How does a binder grip a surface where charged, polar and oily side chains sit shoulder to shoulder? That was the problem posed by a patch of strands and loops on the phosphocarrier protein HPr from Ktedonobacteria. Covering hydrocarbon usually pays, but any polar group cut off from water needs a new partner.

The target sequence was: MATSQEVIIQHEVGLHARPAALFAKRAAQYASAISIENMTKGSQPVNAKSMLRLLSASIQMNDQLRITAEGDDEQAAVKALCELIKQNFQETE

The starting binder, a nanobody, was: QGQLVESGGGLVQPGGSLRLSCADAGSISSAYLMGWYRQAPGKERELVARISSGGGTYYADFVKGRFTISRDNAKSTLYLQMNSLKPEDTAMYYCAKRVPVSIYDSEDYWGQGTRVTVSA

No experiment stands behind these structures or binding outcomes; all are computed predictions. Residues are numbered sequentially along each chain, without an antibody scheme.

Initially, the binder's Tyr32, in CDR1, lay against HPr's Glu37 and the loop from Ser43 to Pro45. CDR2 hydrogen-bonded to HPr's Glu37, Met39 and Thr40, while Ile103 and Tyr104 of CDR3 covered the target strand from Ala33 to Ser35. Each mutant was built on, and compared with, the best design so far: the baseline.

Changing Ile103 to Phe and Tyr104 to Phe left the binder's predicted hold far looser. Ile103 had rested on two target strands, Tyr104 had hydrogen-bonded to HPr's Asn47 and Ile34 backbone, and the mutant could not be placed reliably. A ring may have been too bulky at 103, though the paired changes left the cause open.

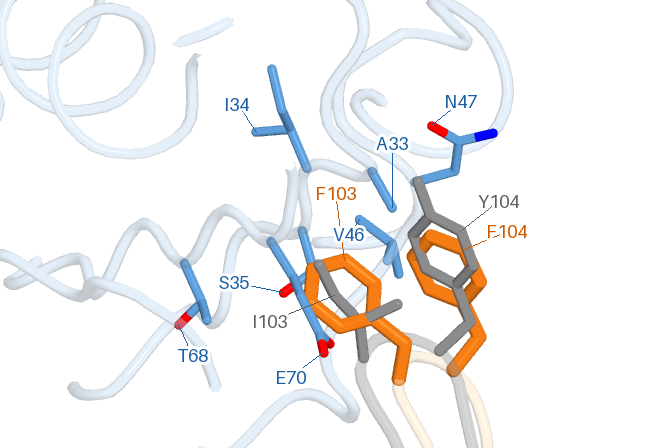
Ile103 to Phe and Tyr104 to Phe near HPr's Ile34, Ser35 and Asn47, with old side chains gray, new ones orange and target residues blue. These views use one predicted model apiece and draw its polar contacts as dashes; the text goes by what most predictions agree on, which may be fewer bonds.

Tyr104 to Asn, alone, was computed to be a strongly affinity-reducing change. No trustworthy binding arrangement emerged. Asparagine can form hydrogen bonds but lacks the broad ring that had covered HPr's Ala33 to Ser35, Val46 and Asn47, suggesting that polarity could not replace that coverage.

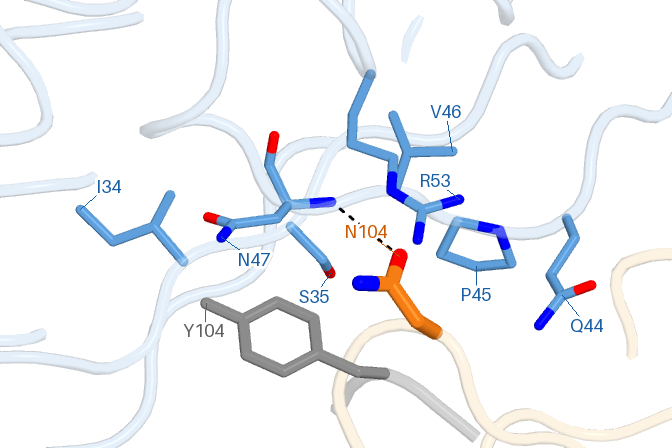
Tyr104 to Asn beside HPr's Ile34, Ser35, Val46 and Asn47.

Predicted affinity after Ser52 to Ile was about unchanged. The serine had hydrogen-bonded to the target backbone at Met39 and Thr40; isoleucine instead leaned on HPr's Glu6 and Met39. The binder shifted, its Arg50 bonding to the Thr40 backbone and its Tyr32 moving toward HPr's Arg66. Gains and losses apparently cancelled, and serine stayed.

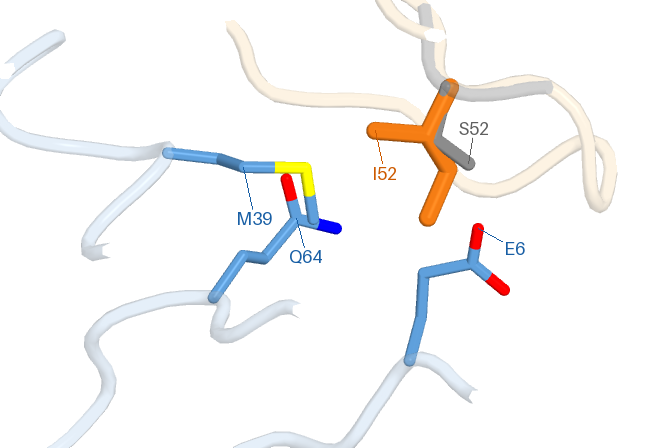
Ser52 to Ile near HPr's Glu6, Met39 and Gln64, with the old binder laid onto the new pose.

Pro100 to Arg with Tyr104 to Phe tightened the modelled hold, making a new baseline. Proline had made no lasting contact, whereas arginine formed a salt bridge with HPr's Glu70. Phe104 gave up tyrosine's hydrogen bonds but kept a ring against the target's Ile34, Ser35, Val46 and Asn47.

The binder also resettled. Its Tyr32 left the loop to bond with HPr's Glu37 and lie against Arg66, and its Leu33 met HPr's Met39. The charge pair may have helped, but neither change was tested alone.

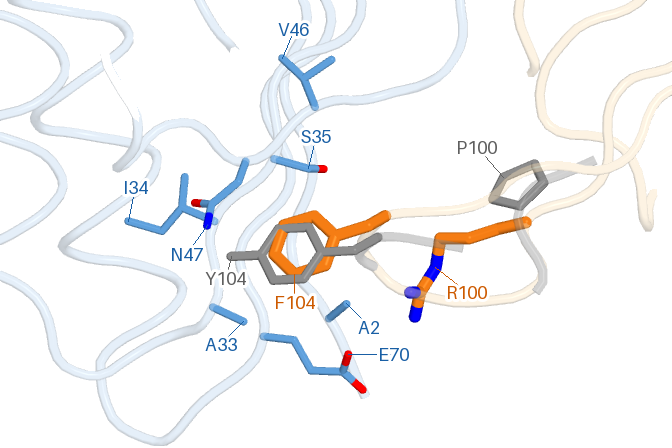
Pro100 to Arg and Tyr104 to Phe with HPr's Ile34, Ser35, Asn47 and Glu70.

Tyr58 to Asn with Ile103 to Val was affinity-enhancing in the predictions, and both were carried forward. Tyr58 had only grazed HPr's Gln64; asparagine hydrogen-bonded to the target's Thr40 backbone. Valine kept the main-chain bond to HPr's Ser35 while trading contact with Thr68 and Ala69 for Ile34 and Glu70. Either smaller side chain might have allowed a better fit.

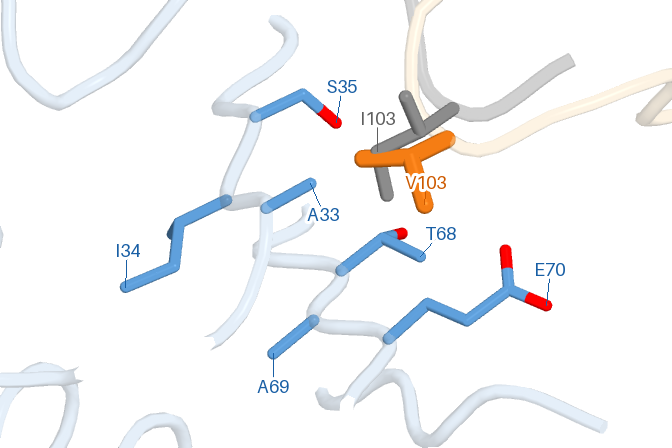
Ile103 to Val against HPr's Ala33 to Ser35 and Thr68 to Glu70.

Computed affinity after Tyr32 to Ile and Arg50 to Met fell sharply, leaving no dependable model of the complex. Tyr32 had hydrogen-bonded to HPr's Glu37, and Arg50 to the backbone of its Met39 and Thr40. Neither oily replacement could supply those side-chain bonds, a plausible reason for the loss.

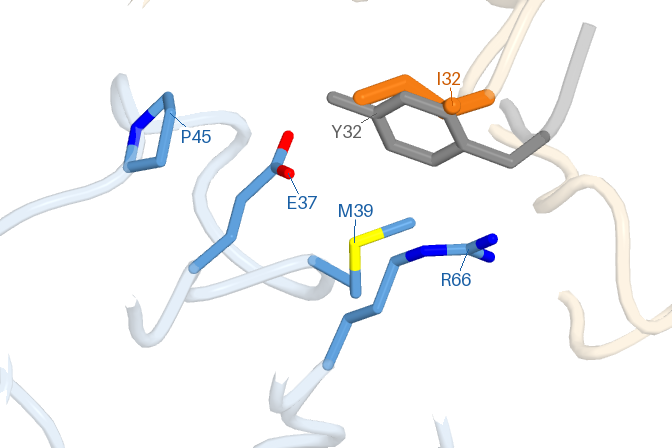
Tyr32 to Ile near HPr's Glu37, Met39 and Arg66.

Ser106 to Ala left the predicted hold much as it was and was not kept. Serine had only brushed HPr's Glu37, Gln44 and Pro45. Alanine touched Pro45 and bonded to Gln44 through its own backbone, so the hydroxyl seemed dispensable here.

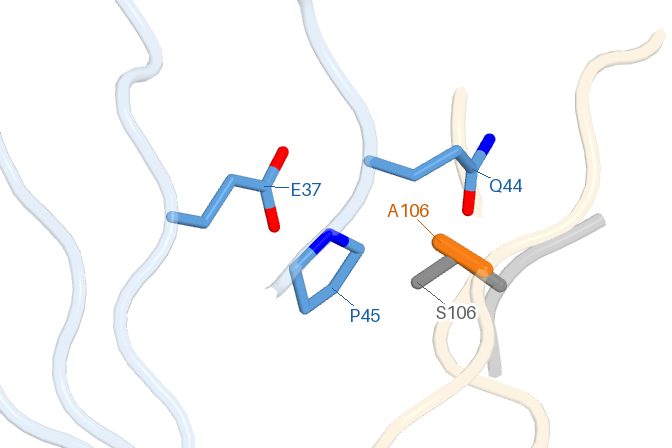
Ser106 to Ala beside HPr's Glu37, Gln44 and Pro45.

Phe104 to His was modelled as an affinity-reducing change. Phenylalanine had covered HPr's Ala33, Ile34, Ser35 and Asn47, but histidine retained only Asn47, and the binder's Leu33 lost the target's Met39. A smaller, more polar ring appeared less suited to lying across this strand.

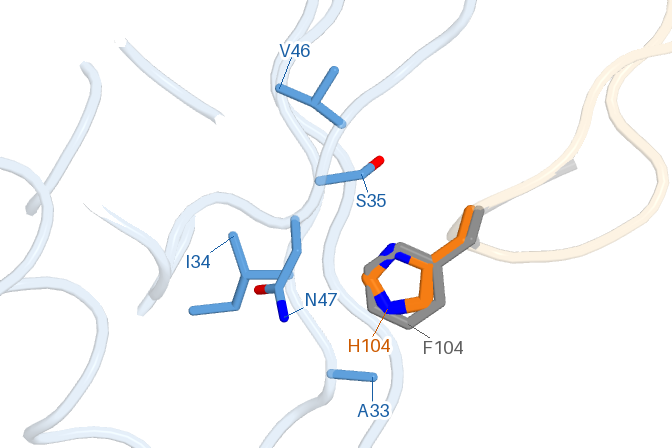
Phe104 to His with HPr's Ala33 to Ser35 and Asn47.

Predicted affinity after Gly56 to Met improved, and this mutant became the baseline. With no side chain, glycine had scarcely reached HPr's Gln64. Methionine lay against that residue and the target strand carrying Glu6, Val7 and Ile8. Its flexible, nonpolar chain probably helped by covering surface the binder had left unused.

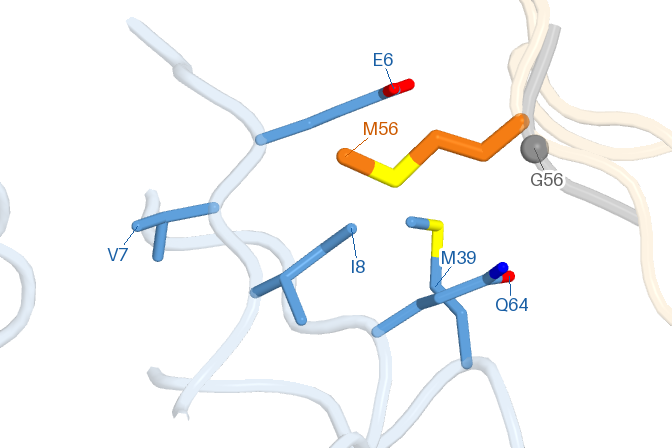
Gly56 to Met beside HPr's Glu6, Val7, Ile8 and Gln64.

Tyr32 to Asn with Arg50 to Gln loosened the computed hold greatly. Asn32 still touched HPr's Arg66 but lost Glu37, while Gln50 bonded to the target backbone at Met39 but no longer at Thr40. New contacts from the binder's Ser53 and Arg100 did not compensate. Both replacements were polar but shorter, suggesting that reach mattered at one or both positions.

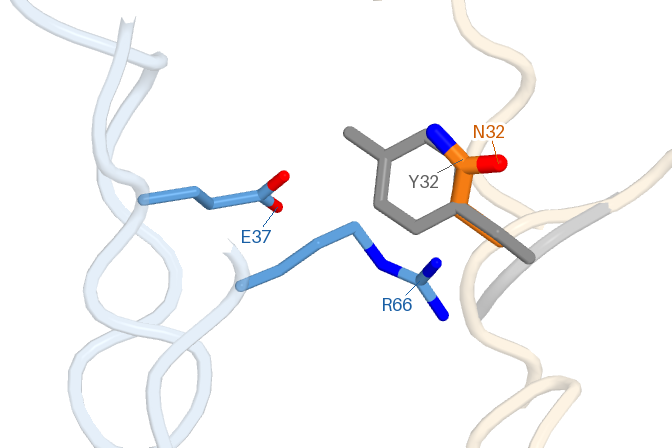
Tyr32 to Asn with HPr's Glu37 and Arg66.

Met56 to Thr with Phe104 to Gly was predicted to be severely affinity-reducing, and the binder's position became uncertain. Threonine lacks the length that had spanned HPr's Glu6 to Ile8, and glycine offers no side chain to cover its Ala33, Ser35 and Asn47. The pair probably stripped packing from two separate patches.

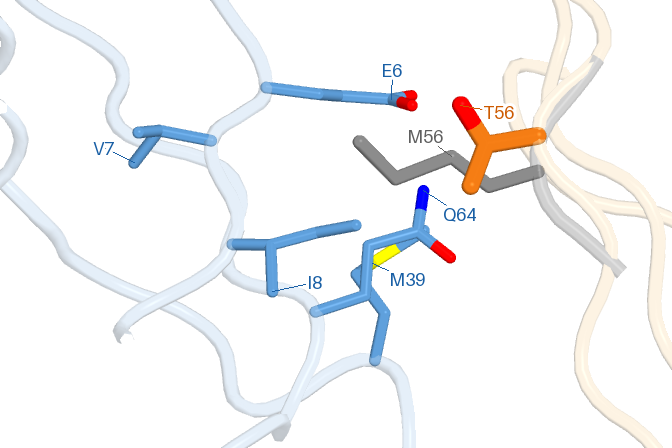
Met56 to Thr near HPr's Glu6 to Ile8 and Gln64.

Modelled affinity after Val103 to Ile and Asp105 to Gln stayed about level, so the baseline stood. Isoleucine regained HPr's Thr68 and Ala69 at the expense of Ile34 and Glu70, keeping its backbone bond to Ser35. Binder residue 105 remained at the fringe, near HPr's Gln44. Either branched side chain seemed acceptable at 103, a caution against crediting valine alone for the earlier gain.

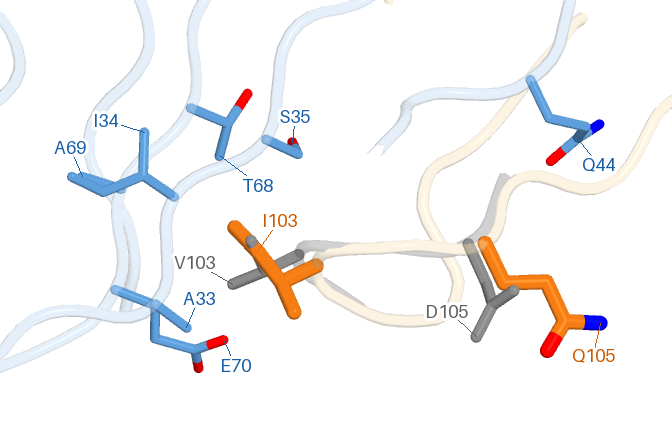
Val103 to Ile and Asp105 to Gln with HPr's Ser35, Gln44 and Thr68 to Glu70.

Ser52 to Thr left the expected hold looser. Threonine preserved the hydrogen bond to HPr's Glu6 and the contact with Met39, and added packing against Glu6. However, the binder's Leu33 lost HPr's Met39, and its Met56 lost HPr's Val7. The extra methyl may have disturbed these neighbors. Larger isoleucine had been tolerated earlier, but in a design that had neither contact to lose.

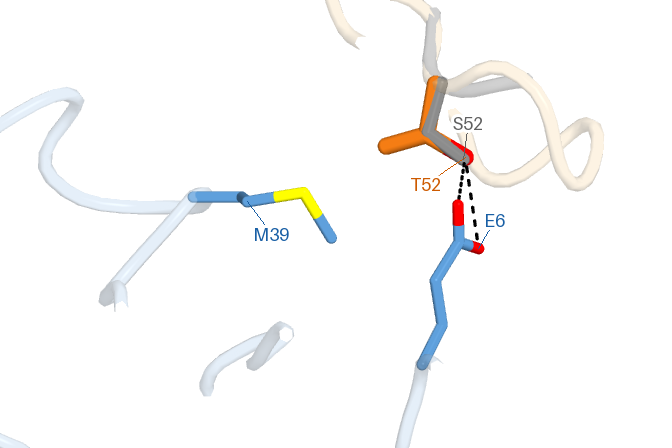
Ser52 to Thr beside HPr's Glu6 and Met39.

Ser106 to Leu was a strongly affinity-reducing change in the model. In this baseline, serine's backbone bonded to HPr's Gln44; leucine lost that bond and rested on Pro45. The binder's Arg100 gained a salt bridge with HPr's Glu37 but approached the like charge of Arg66, and CDR2 lost contacts with the target's Glu6, Val7 and Met39. Added bulk seemed to unsettle the wider interface.

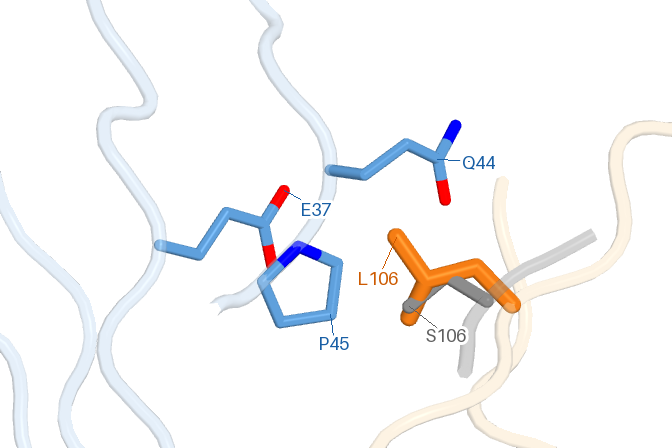
Ser106 to Leu near HPr's Glu37, Gln44 and Pro45.

Predicted affinity after Arg98 to Gln and Phe104 to Asn dropped steeply, with no credible placement of the binder. Arg98 had formed a salt bridge with HPr's Glu37 and bonded to its backbone at Gly42 and Ser43. Losing that charge may have hurt, but asparagine at 104 had already been damaging alone, so the arginine's share was unclear.

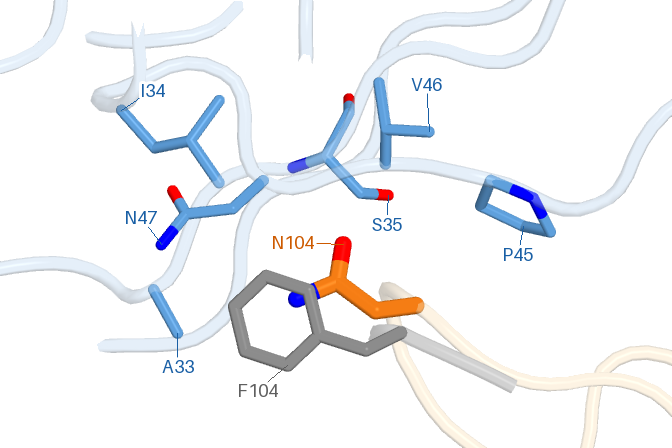
Phe104 to Asn near HPr's Ala33, Ser35 and Asn47, with the mutant laid onto the earlier design's pose.

Ser106 to Met made the computed hold far looser. Methionine lay against HPr's Gln44 and Pro45 but forfeited the backbone bond to Gln44. The binder's Arg100 again neared HPr's Arg66, and CDR2 again lost contacts. Since alanine had been tolerated and leucine had not, size looked like the problem, even for a flexible chain.

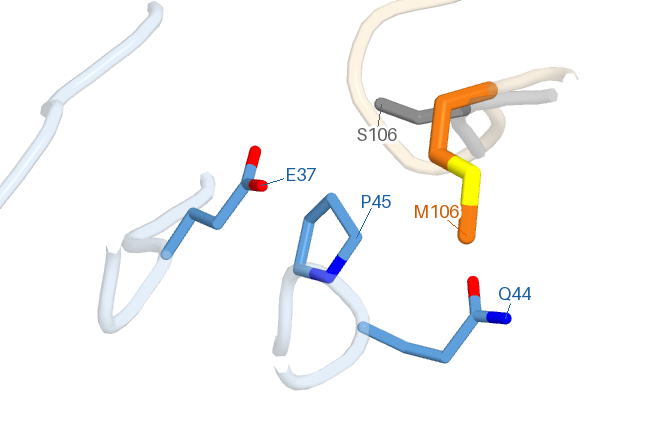
Ser106 to Met with HPr's Glu37, Gln44 and Pro45.

Asn58 to Ser with Val103 to Asn was computed to be heavily affinity-reducing, and gave no reliable complex. Asn58 by then only skimmed HPr's Thr40 and Gln64, whereas Val103 sat against its Ala33 to Ser35 and Glu70. Burying an amide in valine's place could be costly, although the two changes were not separated.

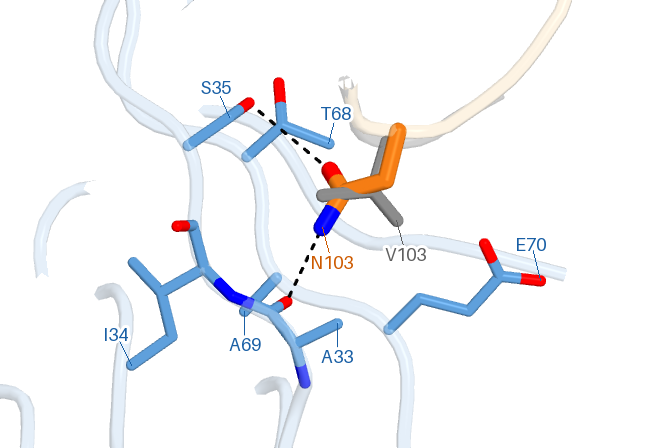
Val103 to Asn beside HPr's Ala33 to Ser35 and Glu70.

The best design overall combined Gly56 to Met, Tyr58 to Asn, Pro100 to Arg, Ile103 to Val and Tyr104 to Phe. It had a confidently modelled interface and was predicted to bind far better than the starting nanobody.

Its sequence was: QGQLVESGGGLVQPGGSLRLSCADAGSISSAYLMGWYRQAPGKERELVARISSGGMTNYADFVKGRFTISRDNAKSTLYLQMNSLKPEDTAMYYCAKRVRVSVFDSEDYWGQGTRVTVSA

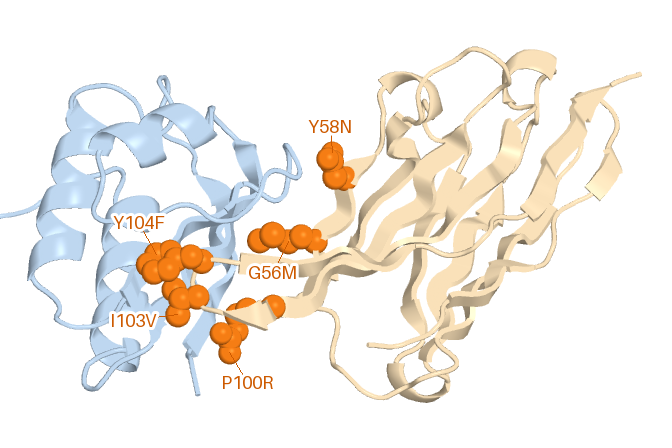
The whole final complex, with HPr pale blue, the binder pale orange and the side chains that differ from the start as orange spheres.

What did this target want? The predictions favored nonpolar cover for HPr's strands: valine or isoleucine at binder position 103, a phenylalanine or tyrosine ring at 104, and methionine at 56, the only gain traced to a single change. They also favored long polar side chains, with the binder's Tyr32, Arg50 and Arg98 serving HPr's Glu37 and nearby loop backbone, though these were only altered in paired changes. Arg100 and Asn58 arrived in improved mutants, but neither was a main contact in the final model.

In the developed interface, the predictions favored keeping binder positions 52 and 106 small, with serine at 52 and serine or alanine at 106. They argued against bulk at 106 and against a smaller, more polar residue at 104. Less certainly, they warned against a ring or an amide at 103, and against shortening the side chains that reached HPr's Glu37 and loop backbone.